A glutamate in a short, acidic helical stretch marks this site on the target, a CdiI immunity protein domain-containing protein from Dyella. The binder is an antibody Fv, with its heavy chain (HC) and light chain (LC) each numbered sequentially. All structures and effects described here come from computation, not experiment.

Target sequence: MGRLDQFFGGYFHQDWSEDDSSWQAVVWRYRADGMGAEAGLVAEEIVQLINRNPDDDSLAAKLNQLGCFYWPGAKDLYRAWLFEVADALR

Starting design: VH: QVQLVQSGAEVKKPGASVKVSCKASGYDLKKRRMHWVRQAPGQGLEWMGWIGLRSGNVNFAQIFQGRVTLTRDTSISTAYMDLNRLKSDDTAVYYCAREEKREEGGQESIKAVWGAGTTVTVSS VL: DIQMTQSPSSLSASVGDRVTITCQASQDILIFLNWYQQQPGKAPKLLIYDASSLETGVPSRFSGSGSGTDFTFTISSLQPEDIGTYYCQQSLFDWTFGGGTKLEIK

Predicted structure:
């Protein structure tokens, strides 16, 4: 299981909003759970994911494959959200 | 609009237990947490813990661990707070507060809706 | 565990005065800071959420600002009905409340 599978599938699972009140809280808890050493590597892999999926539909499909249940309100909002997540992980 | 209706006032003796209920009106299968907060006379607000209404997952403030139990019954949209081994300094108003997700322009924010409170008096 | 330090603990002001209350978090809480008003005998009432967003039905004389660790709540022109105790509360993680500010009218 890769880093992005563990991050999105483990922390943005189908019931993620009962564990945390916001995606910012999810990222904060990820780092607090002792994943600080991994956080920078996850951020790098998120940027690579963005670059490899320049089309919004393909990016959304890949996030779904990774087990991400976060919904930003529209598919074209995932890209900006992922940059914010990568920034918050650093 | 969601409303939270809490059970009535309770008078208890030291060593007893109390169970306070909090019923949410409307559709209650949303993935949100119910918080419990208390306030002793003349004191500030003290967070006790939360329960995930769908999952049943719980988290407690450290000072209440071992004495508080949070449960819910999804069939009647009701959360419960049980506090055992009551002492006189557990005399307080007990509030439930439910997180409510607000979406505006694709941005998410979380705010809470509060119940009116349940007075629990512990005296000998 | 995130500690919230609220100042002042009490204050007294005249109708029409500008009132300012501050709240400091022990660590970065981004914008996840709420302000509540509690009048005697009543449940806390949400005024401001996410540091600066005004709750529906709350008069515009109430405002909030800040991010990170330093937050400010302001009443631009104090009214008689604003008497009560004000609390800040962080919601980034498990909830933590400030100690409260008791506001009295001269």
């Amino acid at each position: 299981m890769g880093r992005l599978d563990q991050f999105f599938g483990g922390y943005f699972h189908q019931d993620w909003s009962e564990d945390d009140s916001s995606w910012q809280a999810v990222v904060w808890r990820y780092r607090a759970d002792g994943m600080g050493a991994e956080a920078g590597l996850v951020a790098e892999e998120i940027v690579q994911l963005i670059n490899r999926n320049p089309d919004d539909d393909s990016l959304a499909a890949k996030l779904n494959q990774l087990g991400c249940f976060y919904w930003p309100g529209a598919k074209d909002l995932y890209r900006a959200w992922l940059f914010e997540v990568a920034d918050a992980l650093r | 609009q969601v409303q939270l209706v809490q059970s009535g006032a309770e008078v208890k003796k030291p060593g007893a237990s109390v169970k306070v209920s909090c019923k949410a009106s409307g559709y209650d299968l949303k993935k949100r947490r119910m918080h419990w907060v208390r306030q002793a006379p003349g004191q500030g607000l003290e967070w006790m813990g939360w329960i995930g209404l769908r999952s049943g997952n719980v988290n407690f403030a450290q000072i209440f661990q071992g004495r508080v139990t949070l449960t819910r019954d999804t069939s009647i949209s009701t959360a419960y707070m049980d506090l055992n081994r009551l002492k006189s300094d557990d005399t307080a108003v007990y509030y439930c507060a439910r997180e409510e997700k607000r979406e505006e322009g694709g941005q998410e924010s979380i705010k809470a809706v509060w119940g009116a409170g349940t007075t629990v008096t512990v005296s000998s | 565990d995130i500690q919230m330090t609220q100042s002042p603990s009490s204050l007294s002001a005249s109708v029409g005065d500008r009132v300012t209350i501050t709240c400091q978090a022990s660590q970065d809480i981004l914008i996840f800071l709420n302000w509540y008003q509690q009048q005697p005998g009543k449940a806390p009432k949400l005024l401001i959420y996410d540091a600066s967003s005004l709750e529906t039905g709350v008069p515009s004389r109430f405002s909030g600002s800040g991010s990170g660790t330093d937050f400010t709540f302001t009443i631009s022109s104090l009214q008689p009905e604003d008497i009560g105790t004000y609390y800040c509360q962080q919601s980034l993680f498990d909830w933590t409340f400030g100690g409260g500010t008791k506001l009295e009218i001269k």

At the start, HC loops meet that glutamate, target Glu18, and its neighbours, while LC loops lie along target Ser21 to Arg29. Each step alters the template, meaning the best design so far.

The first step is HC G52V+S55T. HC Gly52 grazes target Glu18, to which HC Ser55 hydrogen-bonds through both backbone and side chain. The variant is predicted to be less able to bind, and the template stands. No reliable model of the complex emerges; either branched side chain might crowd the glutamate.

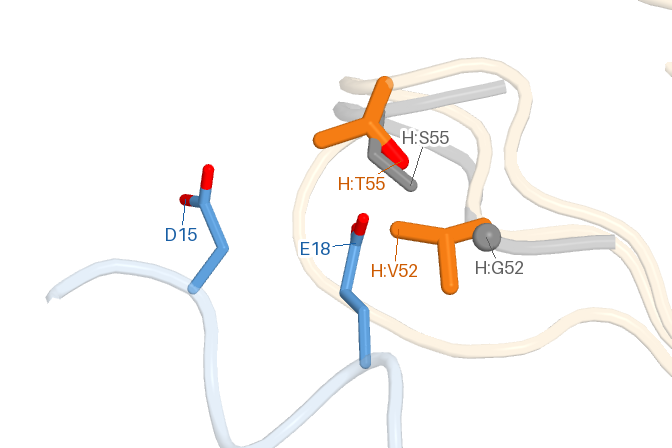
HC G52V+S55T is laid onto the template's pose near target Asp15 and Glu18, with old side chains gray, new ones orange and target residues blue. These views use one predicted model apiece and draw its polar contacts as dashes; the text counts only contacts that most of the models share.

Next comes HC E104G + LC I31N, where neither original residue steadily touches the target. The variant is a better predicted binder and becomes the template. The new residues make no steady contact either, but hydrogen bonds form from the HC Arg32 backbone to target Glu18 and from HC Asn57 to target Asp19, and HC Arg33 meets target Ser21. The benefit seems indirect, perhaps through loop shape, and cannot be assigned to either substitution.

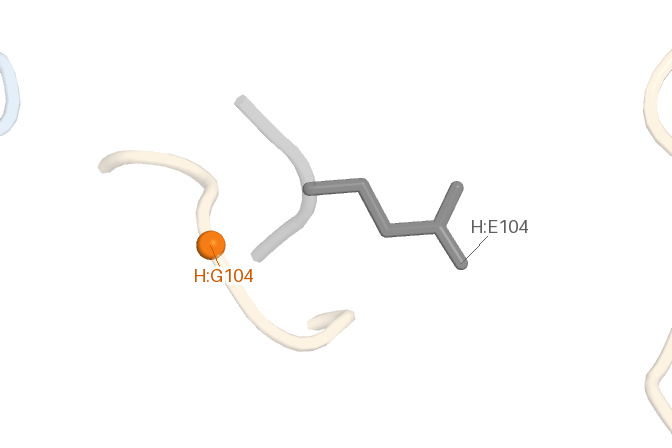
HC E104G is shown, with no target residue close enough to draw.

In HC R54K + LC L30Y, the original arginine forms a salt bridge with target Asp15 and a backbone hydrogen bond to Glu18, while the leucine rests against target Gln24. Owing to this pair, the modelled complex strengthens, and both are carried forward. The new residues keep those contacts. Elsewhere, HC Lys101 bonds to the target Ser17 backbone, and LC Ile2 and Gln27 add contacts with target Trp28, although some HC contacts disappear. This resettling may explain the gain.

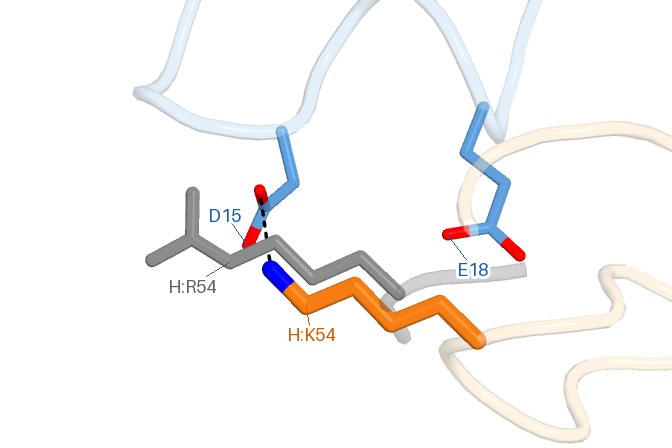
HC R54K is shown with target Asp15 and Glu18.

The next step is HC Q107Y + LC F32Q. HC Gln107 lies against target Trp16 and Trp71 and hydrogen-bonds to the backbone of Phe69 and Trp71; LC Phe32 covers target Ser22 and Gln24. Predicted affinity sinks far below the template's. The variant cannot be placed with confidence, and lost hydrogen bonding, lost aromatic packing or both could be responsible.

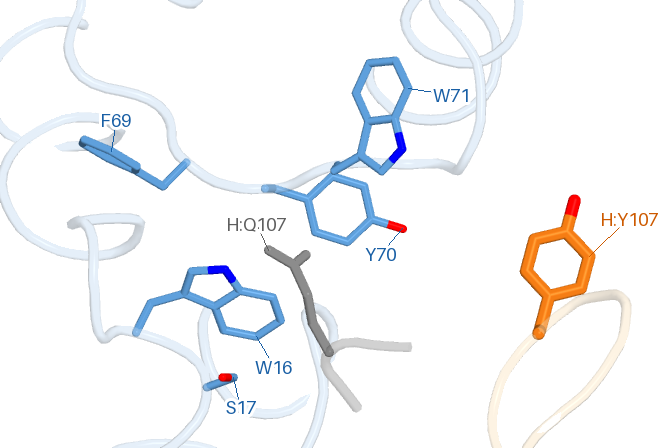
HC Q107Y is laid onto the template's pose among target Trp16, Ser17, Phe69, Tyr70 and Trp71.

HC Q107G alone replaces that same glutamine, which reaches target Trp16, Phe69 and Trp71. The variant is expected to lose affinity. Glycine only brushes target Trp16 and Ser17, and the HC Lys101 bond and some LC packing on target Trp28 vanish. The glutamine probably serves as an anchor, its amide well suited to pairing with exposed backbone.

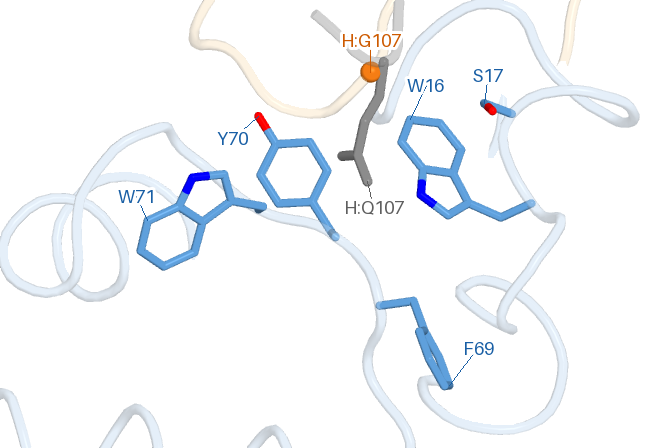
HC Q107G is shown with target Trp16, Ser17, Phe69, Tyr70 and Trp71.

HC E108Q + LC F32Y changes a glutamate that touches target Trp16 and Ser22 and bonds to the Trp23 backbone, along with the phenylalanine over target Ser22 and Gln24. The pair is predicted to leave the antibody less able to bind. The tyrosine adds a hydrogen bond to target Gln24, but the glutamine merely skims target Trp23 and Tyr70, and other bonds are exchanged. Losing the glutamate's contacts may outweigh the additions.

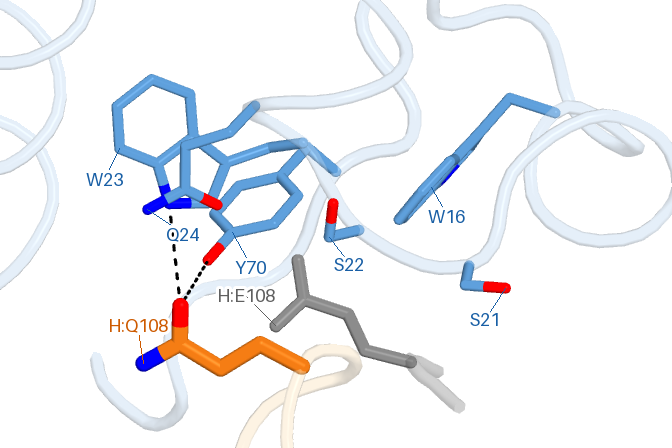
HC E108Q is shown with target Trp16, Ser21, Ser22, Trp23, Gln24 and Tyr70.

HC G52N gives a side chain to the glycine that grazes target Glu18. This variant is computed to be a far worse binder than the template. It has no dependable bound structure, but the single change suggests that the loop needs glycine's small size or backbone freedom.

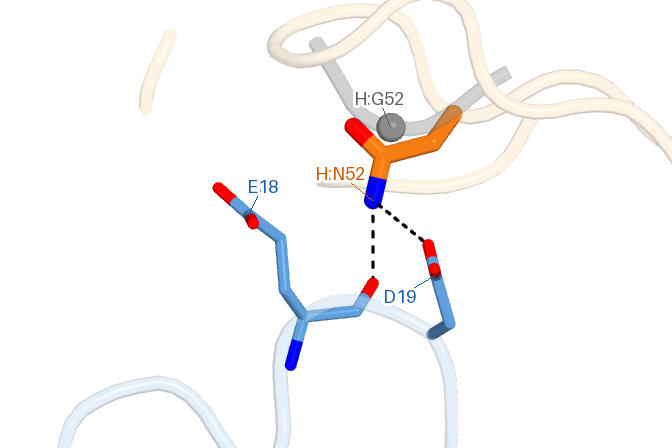
HC G52N is shown with target Glu18 and Asp19.

HC G52R + LC L92I alters the same glycine and a leucine lying against target Gln24, Ala25 and Trp28. With these substitutions, the complex is predicted to weaken greatly. No trustworthy placement results. Arginine fits the pattern of HC position 52 rejecting side chains, so the isoleucine's own effect is unknown.

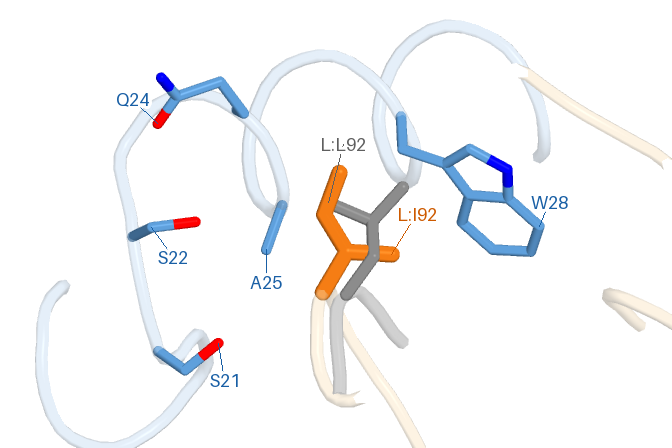
LC L92I is laid onto the template's pose near target Ser21, Ser22, Gln24, Ala25 and Trp28.

HC S55E replaces the serine that hydrogen-bonds to target Glu18. Computed affinity falls far below the template's. The new contacts cannot be modelled reliably, but trading a small hydrogen-bond donor for a longer acid probably both crowds and repels the target's carboxylate.

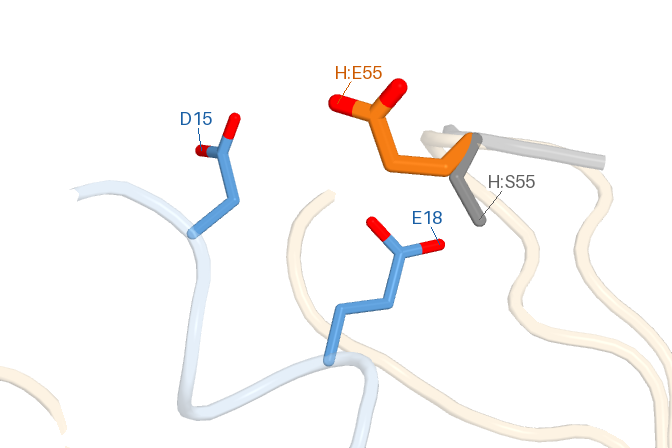
HC S55E is laid onto the template's pose near target Asp15 and Glu18.

LC L92R changes only the leucine on target Gln24, Ala25 and Trp28. The variant is expected to lose much of its affinity. Its binding position is uncertain; a long, charged side chain presumably suits the nonpolar alanine and tryptophan surface poorly.

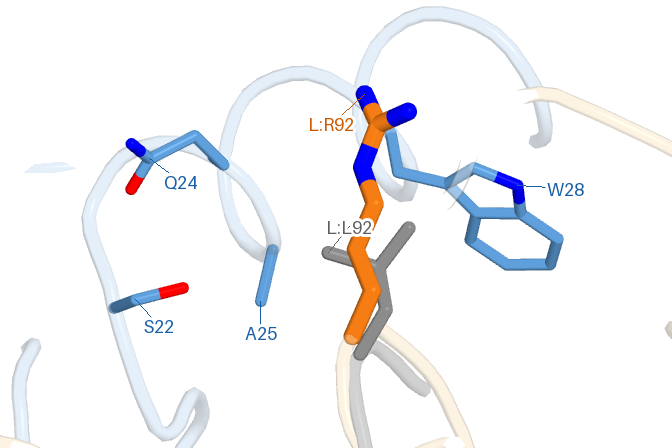
LC L92R is laid onto the template's pose near target Ser22, Gln24, Ala25 and Trp28.

One position along, LC F93V replaces a phenylalanine resting on target Trp28 and Arg29. The variant is predicted to be far better able to bind and becomes the template. Valine keeps target Trp28 and touches Ala25 instead of Arg29, while the LC Leu92 backbone gains a hydrogen bond to target Ser21. The smaller hydrophobic group probably lets the loop settle closer to the helix.

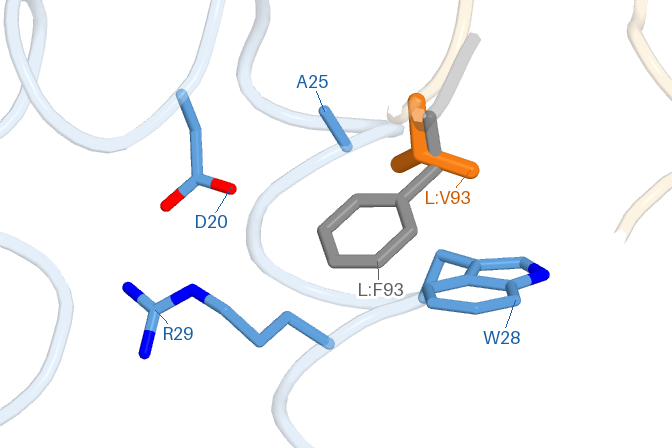
LC F93V is shown with target Asp20, Ala25, Trp28 and Arg29.

In HC K101R+G105P, the original lysine bonds to the target Ser17 backbone, and the glycine has no steady contact. The variant is a far worse predicted binder than the template. Arginine scarcely reaches target Ser17, proline brushes target Pro72 and Gly73, and some HC packing on target Trp16, Glu18 and Asp19 is lost. Either the bulkier charged group or proline's rigidity could displace the loop.

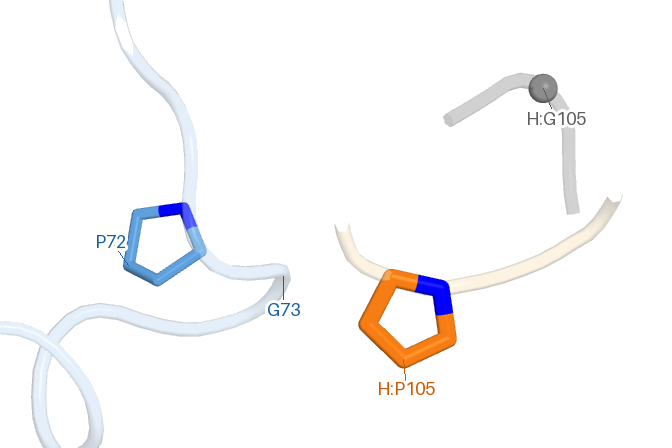
HC G105P is shown near target Pro72 and Gly73, with the template laid onto the variant's pose.

HC L53I+S55I changes a leucine at the edge of target Glu18 and the serine bonded to it. Owing to the pair, the modelled complex weakens sharply. HC Ile53 makes no steady contact, and HC Ile55 touches the glutamate without hydrogen bonding. Despite some new contacts elsewhere, the HC Lys54 backbone also lets go of it. The carboxylate is probably left short of polar partners.

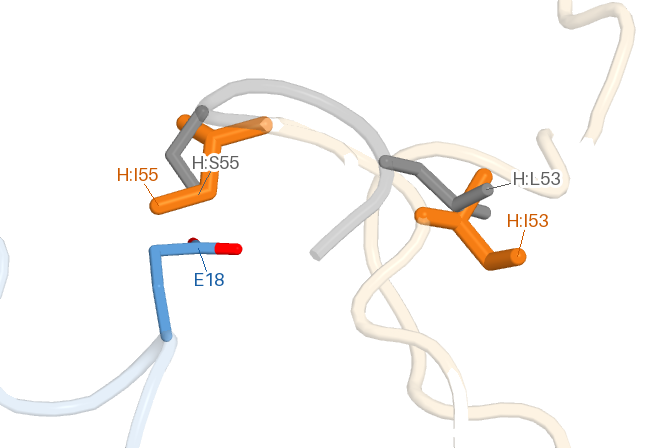
HC L53I+S55I is shown with target Glu18.

HC L53I+K101R combines substitutions at the leucine beside target Glu18 and the lysine bonded to target Ser17. Predicted affinity drops far below the template's. Arginine keeps the bond this time, but isoleucine has no steady contact, and HC Arg33, Trp50 and Lys54 lose contacts with target Glu18 or Asp19. A disturbed fit around these acids is plausible, though neither substitution is tested alone.

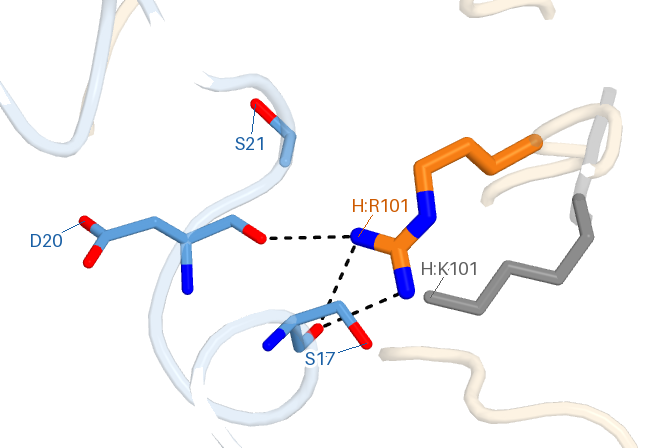
HC K101R is shown with target Ser17, Asp20 and Ser21.

HC S55I+N57K replaces the serine bonded to target Glu18 and the asparagine bonded to target Asp19. The variant is expected to lose a great deal of affinity. Isoleucine touches target Asp15 and Glu18 and keeps the backbone bond, and lysine forms a salt bridge with target Asp19. HC Lys54 gains another with target Asp15, while HC Lys31, Trp50 and Lys101 lose contacts. The added charge pairs apparently cannot repay those losses and the missing hydroxyl.

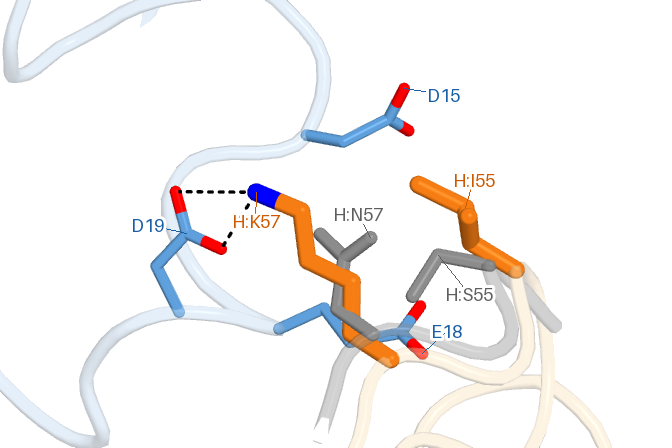
HC S55I+N57K is shown with target Asp15, Glu18 and Asp19.

The best design carries HC R54K+E104G and LC L30Y+I31N+F93V, and is predicted to bind far better than the start, with a confidently modelled interface.

Final design: VH: QVQLVQSGAEVKKPGASVKVSCKASGYDLKKRRMHWVRQAPGQGLEWMGWIGLKSGNVNFAQIFQGRVTLTRDTSISTAYMDLNRLKSDDTAVYYCAREEKREGGGQESIKAVWGAGTTVTVSS VL: DIQMTQSPSSLSASVGDRVTITCQASQDIYNFLNWYQQQPGKAPKLLIYDASSLETGVPSRFSGSGSGTDFTFTISSLQPEDIGTYYCQQSLVDWTFGGGTKLEIK

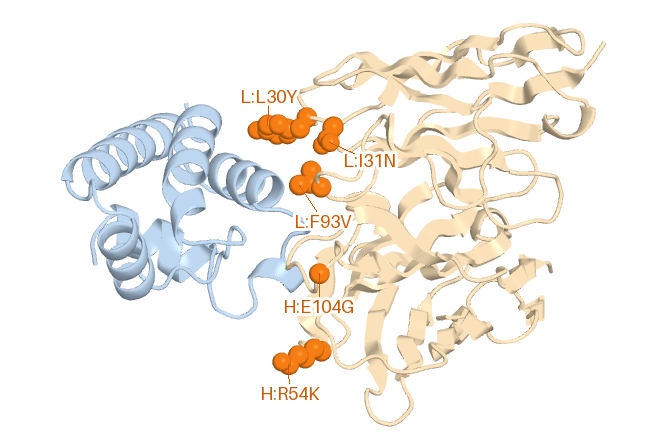
The whole final complex is shown with the target pale blue, the binder pale orange and side chains that differ from the start as orange spheres.

The predictions favor a close, polar fit around target Glu18 and Asp19: glycine at HC 52, serine's small hydroxyl at HC 55, backbone bonds from HC Arg32 and Lys54, and support from HC Lys31, Arg33, Trp50 and Asn57. They also favor keeping HC Lys101, Gln107 and Glu108, whose polar side chains reach the target's backbone. On the helix bearing target Gln24, Ala25 and Trp28, they favor hydrophobic packing from LC Phe32 and Leu92, with a compact valine at LC 93.

They argue against side chains at HC 52, acidic or branched residues at HC 55, removing the glutamine at HC 107, and arginine at LC 92. HC L53I and K101R are also suspect, though seen only in pairs. A new hydrogen bond or salt bridge appears to be a poor trade when it costs this existing fit.